Mutating a nanobody against a PadR family regulator

The starting design was a 126-residue nanobody (VHH) set against a PadR family transcriptional regulator from Lachnospiraceae. All structures and binding effects described here were calculated, with none measured. Residues are numbered sequentially along each chain, without an antibody numbering scheme.

Target sequence: MELKDKFRKGLMDMLVLKVLSRKDSYAYQIAQTLENVSQNAVTFAVPSMYPLLNRLQRQGFVSSYFLDDPKHRERVYYHIEPAGREQLDLLTEAYSKVKNGVEAILNYSISDMDE

Starting nanobody: QVQLQESGGGLVAAGGSLRLSCAASGNTSRIAAMGWYRQAPGKERELVASITIDDDINYADSVKGRFTISRDNAKNTVYLAMASLKPEDTAVYYCAARRLMTGGDIYGTAERNRYWGQGTQVTVSS

The two are predicted to dock like this:
């Protein structure tokens, strides 16, 4: 398991909700958007995305629908609900606070602590 | 439930144009996508065009450049503008809609939340 995988584990709800906040998407599209926008820093196997999406749906944060395609098989698209947008805002704020705290600790020097 | 009513079909000469309309009524607040299918005698029903709430549009290759799907969200109505009609376009045209599925939607899971209109005949004479 790569070190970056350990860092991502707690963030995936936020990142998936962020992708869906921009546009309704099916699981492969979500995975590709995460990879492309992050320049491969965030990768997520499509089969593993389904348990996450199902949990978000049970929690009321997303809904889904089937959509036919003339050239492809029927796909399941996911749609962010108002509660999901609220959850995204909460997760983003919490992430920002933790990120700033982590950076402060990583950049800490003994002179910053002088009495 | 969702009820769909098509209109605008008829007889038209090859090269002509028609505009189909589909009005949705009933429980329409959660419609995620609408579209048009067609079925010629002795053939299977096929997707012609679809449009989602995000305005993602798909067309069958046989109608690209000739047909245009659009939607009036204020009326829960979808349209199919058909131009350069060919005898091969002769079929019954059906409106379809998909509703959003949430975690507790048992009927949606069993039916995949797809609803059909009664169909409207389009006949293109050569």

The nanobody lay across the target's strands and their adjoining loops. Its CDR3 residues Leu100 and Met101 covered the target strand from Ser63 to Phe66, with Met101 hydrogen bonded backbone to backbone with target Ser64. Ala32 in CDR1 rested on target Tyr65, and Thr52 in CDR2 on target Leu67. Framework Tyr37 and Leu47 met the acidic target loop beginning at Asp68, which also formed salt bridges with binder Arg98 and Arg114. Each variant was made from the baseline, the best design up to that point.

1. Consider R99V with R114K, both in CDR3. Relative to the starting design, predicted affinity was raised. Val99 only grazed target Ser64 and Tyr65, as the arginine had, and Lys114 kept the salt bridge to target Asp68. Binder Asp54 stopped packing against target Asp24. These contacts did not explain the gain. Both mutations entered the baseline.

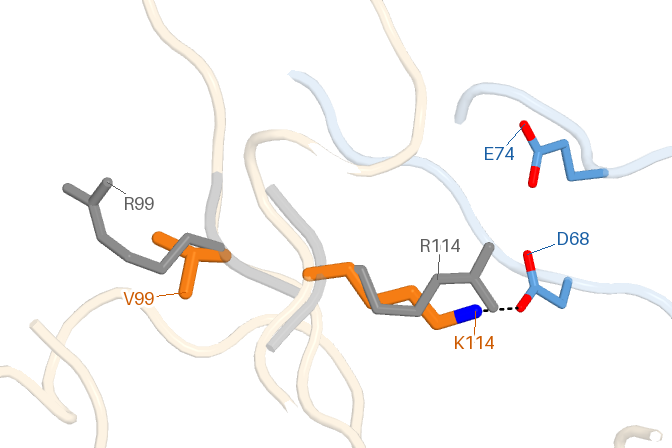
R114K and R99V with target Asp68 and Glu74, showing old side chains in gray, new ones in orange and target residues in blue. Each close-up shows one of several predicted models, with close polar atoms joined by dashes; the text goes by what most predictions agree on, which may be fewer bonds.

2. Evaluated A33V in CDR1 with N113Y in CDR3. This variant was predicted to bind more strongly than the baseline. Ala33 had hardly reached target Tyr65 and Leu67, whereas valine packed against both. Binder Thr52 and Ile53 also settled onto Tyr65, and Ile53 onto target His79, although binder Arg98 lost a hydrogen bond to the backbone of target Phe66. Position 113 had no steady contact before or after. A better-filled hydrophobic patch was a plausible cause, though valine was not tested alone. Both mutations were kept.

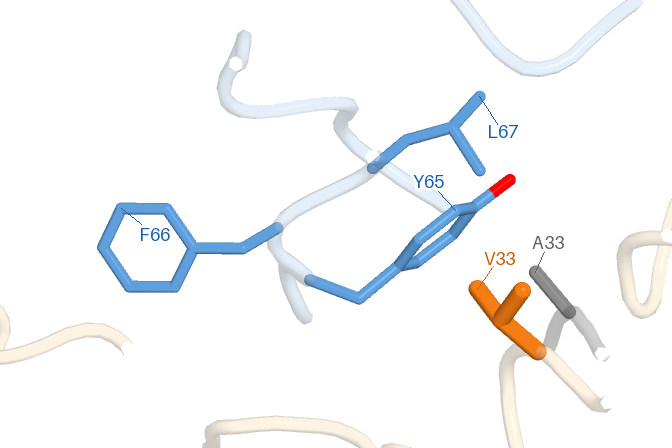
A33V with target Tyr65, Phe66 and Leu67.

3. It seemed that G103L with Y107P, both in CDR3, left predicted affinity about where it was. Leu103 packed against the target's helical Gln57 and Arg58, which glycine had only brushed, and neither residue at 107 held a steady contact. Covering such polar, flexible side chains may have been worth little. The baseline stayed.

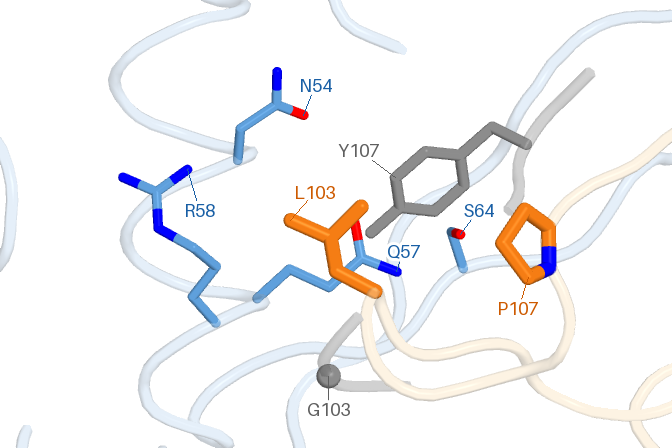
G103L and Y107P with target Asn54, Gln57, Arg58 and Ser64.

4. Status of A32I in CDR1 with L100G in CDR3: predicted affinity greatly diminished versus the baseline. Ala32 had rested on target Tyr65, and Leu100 on target Ser63, Tyr65 and His79, but the variant could not be placed reliably. Isoleucine may have crowded Tyr65, while glycine removed a packing side chain and could have loosened the loop. The pair was discarded.

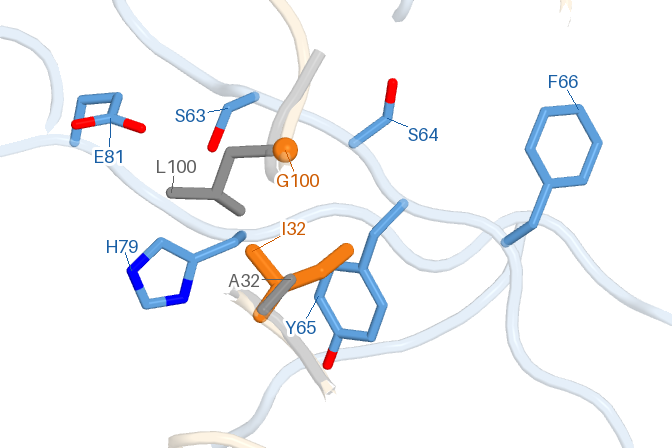
L100G and A32I laid onto the earlier design's pose, with target Ser63, Tyr65 and His79.

5. Consider D54G in CDR2 with L100K in CDR3. Predicted affinity was neither clearly raised nor lowered. Gly54 gave up packing on target Lys23 and Asp24 but still hydrogen bonded to Asp24, and the nearby like charge was gone. Lys100 kept target Ser63 and traded Tyr65 and His79 for a salt bridge to target Glu81. Binder Tyr113 also reached target Phe66. Better charge matching may have offset the lost packing. Neither mutation was kept.

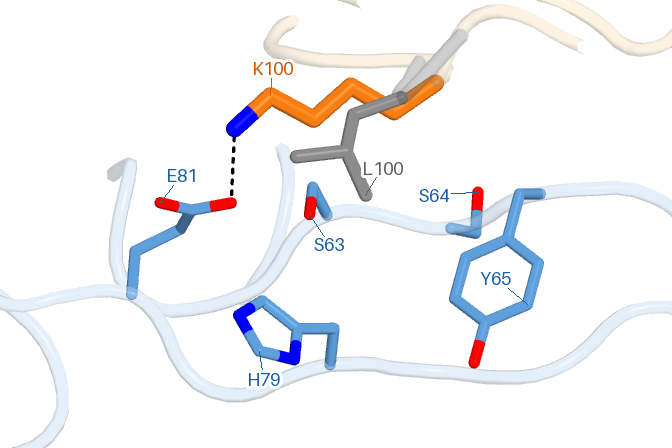
L100K with target Ser63, Tyr65, His79 and Glu81.

6. Evaluated A32V in CDR1 with T52V in CDR2. This variant was expected to bind more weakly than the baseline. Val32 still touched target Tyr65, but Val52 held only target Leu67, where threonine had held both. Binder Ile53 lost target Tyr65 and His79, and binder Asp54 lost target Lys23. New CDR3 contacts with target Val76 and Phe66 did not compensate. As with isoleucine, a branched residue at 32 may have crowded this patch, though T52V could also have been responsible. The baseline stood.

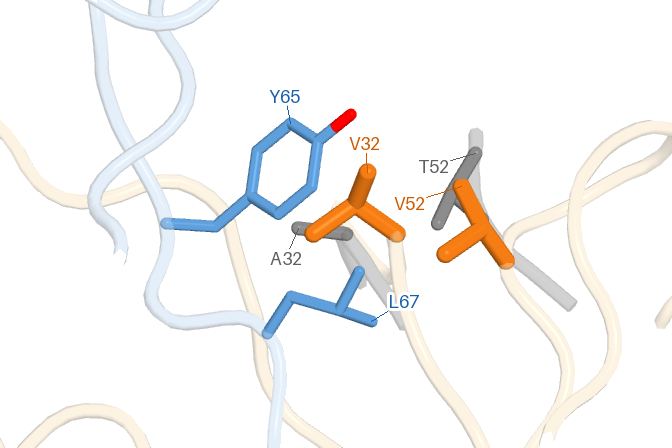
T52V and A32V with target Tyr65 and Leu67.

7. It seemed that R98G with L100F, both in CDR3, left predicted affinity far lower. No trustworthy binding geometry emerged. Arg98 had packed on target Phe66 and paired with target Asp68 and Glu74, which a glycine could not do. A rigid phenyl ring may also have fitted poorly in leucine's place beside target Tyr65 and His79. Both were dropped.

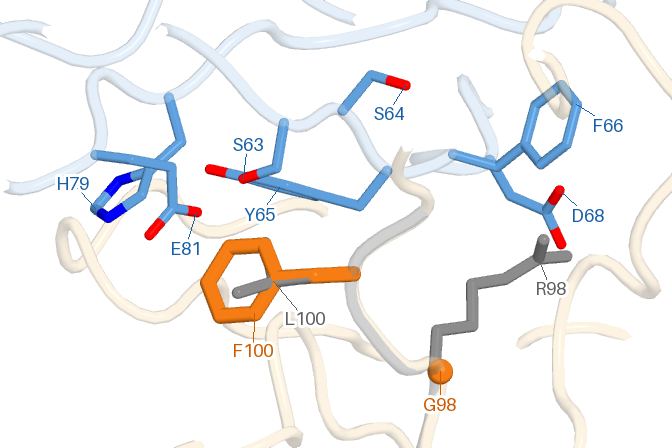
L100F and R98G with target Tyr65, Phe66, Asp68 and His79.

8. Status of N58R in CDR2 with R98V in CDR3: predicted affinity improved over the baseline. Binder Asn58 had only skimmed the target, whereas arginine packed on target Leu67, formed a salt bridge with Asp69 and hydrogen bonded to Tyr77. Val98 gave up arginine's salt bridges but stayed on target Phe66, joined by binder Tyr113. Binder Lys114 switched from target Asp68 to Glu74, and Leu100 left target His79. A long cationic side chain at 58 appeared to suit the acidic loop, while packing apparently sufficed at 98. The pair entered the baseline.

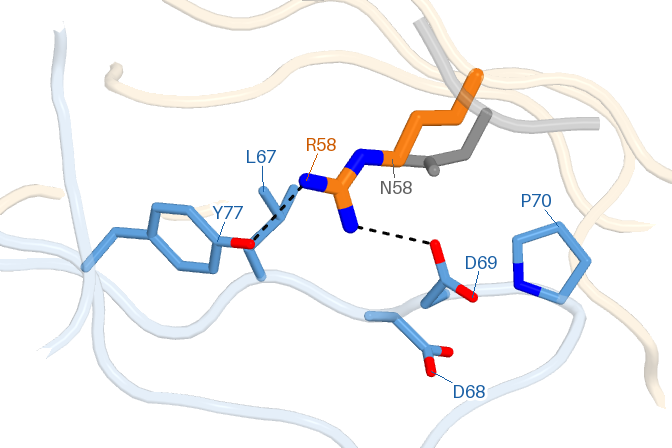
N58R with target Leu67, Asp69 and Tyr77.

9. Consider V33W in CDR1 with A110K in CDR3. Relative to the baseline, predicted affinity was lowered. Trp33 kept valine's contacts, reached target Asp68 and hydrogen bonded to the backbone of target Phe66. Lys110 stayed on Phe66 and added a salt bridge to target Glu74. However, binder Thr52 and Ile53 came off target Tyr65, and binder Asp54 stopped packing on target Asp24. The bulky indole may have gained its contacts by displacing CDR2. Neither mutation was kept.

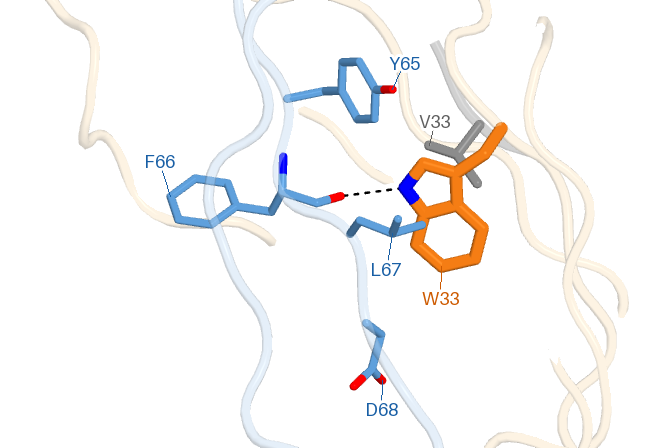
V33W with target Tyr65, Phe66, Leu67 and Asp68.

10. Evaluated L100M with T109N, both in CDR3. This variant was predicted to bind about as strongly as the baseline. Met100 kept target Ser63 and exchanged Tyr65 for His79, while binder Met101 gained target Val76. Asn109 lost threonine's marginal contact with target Phe66. Like lysine, methionine was probably long and flexible enough to stand in for leucine. The baseline was unchanged.

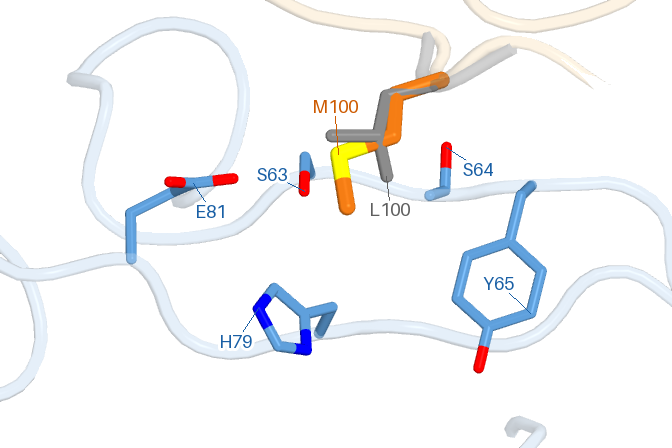
L100M with target Ser63, Tyr65 and His79.

11. It seemed that D105W with K114L, both in CDR3, left predicted affinity lower. Trp105 packed on target Asn54, where aspartate had made no steady contact. Leu114 lost lysine's salt bridge to target Glu74 and found no other partner. Packing against a polar helix residue was probably a poor exchange for that charge pair. The variant was set aside.

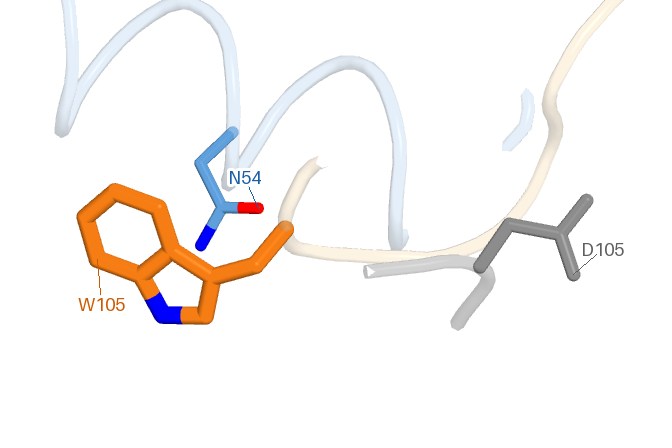
D105W with target Asn54, the old binder laid onto the new pose.

12. Status of D54Y in CDR2 with T109A in CDR3: predicted affinity sharply diminished versus the baseline. Tyr54 still touched target Asp24 and gained packing and a hydrogen bond with target His79, but lost aspartate's contact with target Lys23 and its hydrogen bond to the Asp24 backbone. Binder Ile53 lost His79, and both it and Thr52 left target Tyr65. Ala109 lost only a faint contact. Since position 109 had tolerated asparagine, the likelier cause was the tyrosine ring disturbing CDR2. Both were dropped.

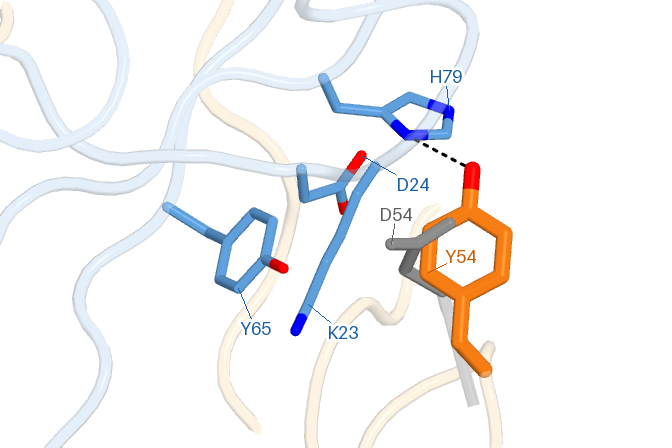
D54Y with target Lys23, Asp24, Tyr65 and His79.

13. Consider R58A in CDR2 with L100P in CDR3. Predicted affinity was greatly lowered. Ala58 touched only target Pro70, forfeiting arginine's hold on Leu67, Asp69 and Tyr77. Pro100 kept target Tyr65 but exchanged Ser63 for His79, and binder Thr52 and Ile53 again left Tyr65. Gains elsewhere included a salt bridge from binder Asp56 to target Lys23. Removing the arginine and constraining the CDR3 backbone could each have been costly. The baseline remained.

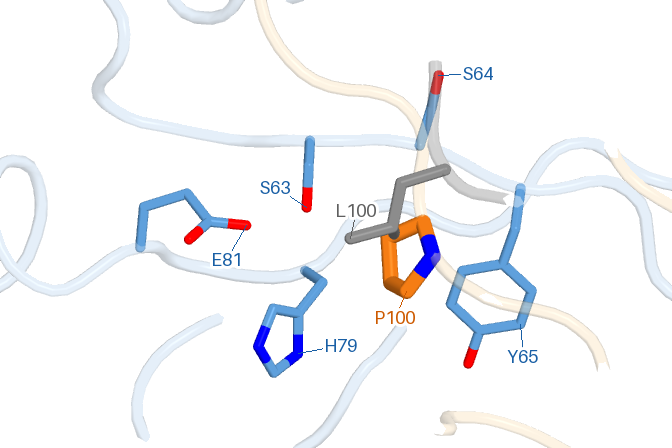
L100P with target Ser63, Tyr65 and His79.

14. Evaluated D54Y in CDR2 with K114D in CDR3. This variant was computed to bind far more weakly than the baseline. Tyr54 again turned to target His79, while binder Thr52 lost target Tyr65 and Leu67, and framework Leu47 lost target Asp69. Asp114 put a negative charge near an acidic surface and lost the salt bridge to target Glu74, which binder Arg112 took over. The repeat strengthened the suspicion against tyrosine at 54, although the charge reversal may have contributed. Neither was kept.

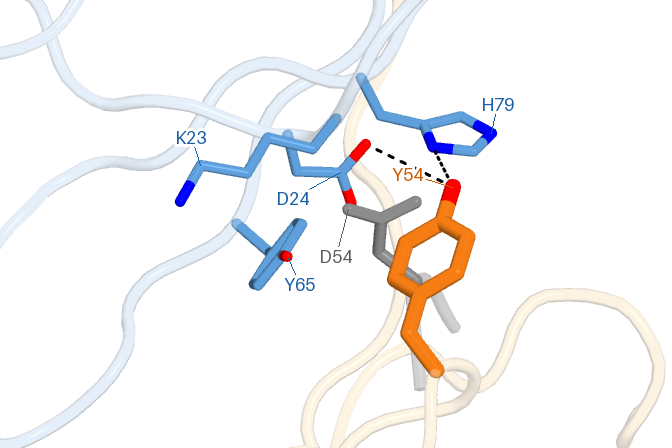
D54Y with target Lys23, Asp24, Tyr65 and His79.

15. It seemed that M101Y with K114N, both in CDR3, left predicted affinity much lower. Tyr101 kept the backbone hydrogen bond to target Ser64 but lost methionine's packing on Ser64, Tyr65 and Phe66. Asn114 lost the salt bridge to target Glu74. The nanobody shifted, and its Leu47, Thr52 and Ile53 all lost contacts. The ring perhaps could not lie along the strand as methionine had, though the lost charge was another candidate. The pair was discarded.

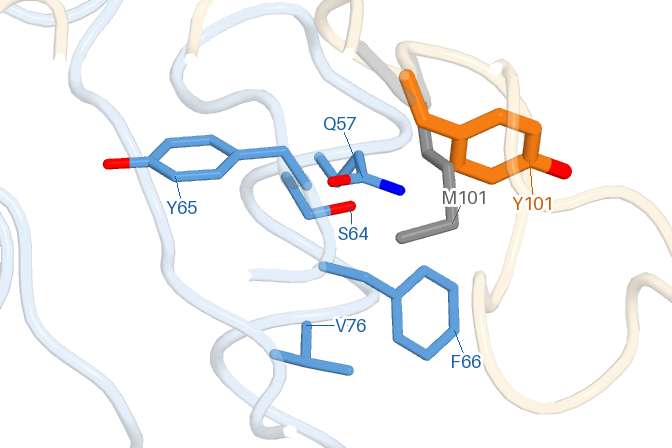
M101Y with target Ser64, Tyr65 and Phe66.

16. Status of Y59F in CDR2 with Y107G in CDR3: predicted affinity roughly retained from the baseline. Phe59 grazed target Pro70 just as tyrosine had. Gly107 lost the hydrogen bond that Tyr107 made to target Asn54 in this baseline, suggesting that this peripheral bond contributed little. The baseline stayed.

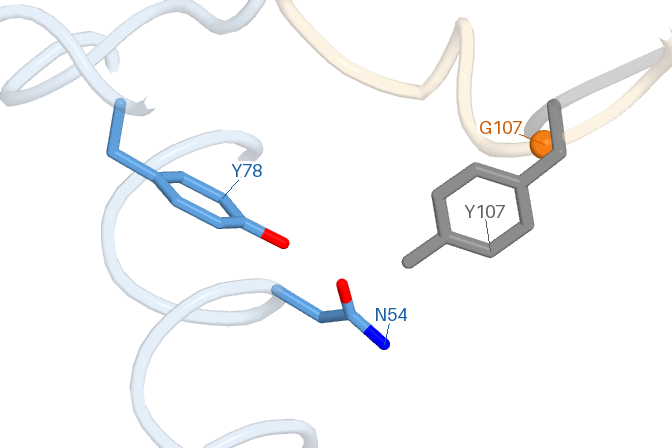
Y107G with target Asn54 and Tyr78.

17. Consider M101L with Y107P, both in CDR3. Predicted affinity was essentially unchanged. Leu101 preserved the backbone hydrogen bond to target Ser64 and the packing on Ser64 and Phe66, losing only Tyr65. Pro107 traded the bond to target Asn54 for packing on Phe66. An aliphatic residue of similar size apparently could replace methionine. Neither mutation was adopted.

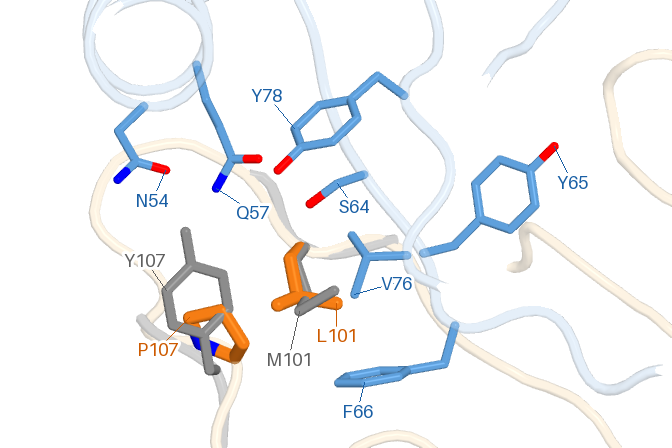
M101L and Y107P with target Asn54, Ser64, Tyr65 and Phe66.

The best design overall was variant 8, carrying A33V, N58R, R98V, R99V, N113Y and R114K. It was predicted to bind far more strongly than the starting design, and its interface was modelled with confidence.

Final nanobody: QVQLQESGGGLVAAGGSLRLSCAASGNTSRIAVMGWYRQAPGKERELVASITIDDDIRYADSVKGRFTISRDNAKNTVYLAMASLKPEDTAVYYCAAVVLMTGGDIYGTAERYKYWGQGTQVTVSS

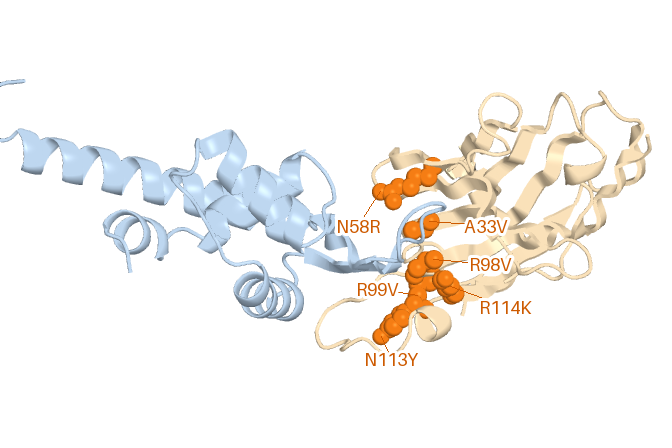
The final complex, with the target in pale blue, the binder in pale orange and the side chains that differ from the start as orange spheres.

Mutations always came in pairs, so preferences at single positions remained inferences. The predictions favored close packing over target Tyr65, Phe66 and Leu67. On the binder, that meant alanine at 32, valine at 33, and Thr52 and Ile53 seated on Tyr65, with Val98, Ala110 and Tyr113 on Phe66. Position 100 accepted leucine, methionine or lysine, and position 101 accepted methionine or leucine, with its backbone bonded to target Ser64. Beside the target's acidic loop, the predictions favored positive charge, with binder Arg58 reaching Asp69 and binder Lys114 reaching Glu74, while framework Tyr37 and Leu47 held the loop around Asp68. Binder position 54 tolerated aspartate or glycine.

The predictions disfavored variants with larger branched residues at binder position 32, aromatic rings at 33, 54, 100 or 101, glycine at 98 or 100, proline at 100, or no positive charge at 58 or 114. Contacts with the target helix at Asn54, Gln57 and Arg58 brought no evident benefit, and new contacts did not pay off in any variant where CDR2 slipped off target Tyr65.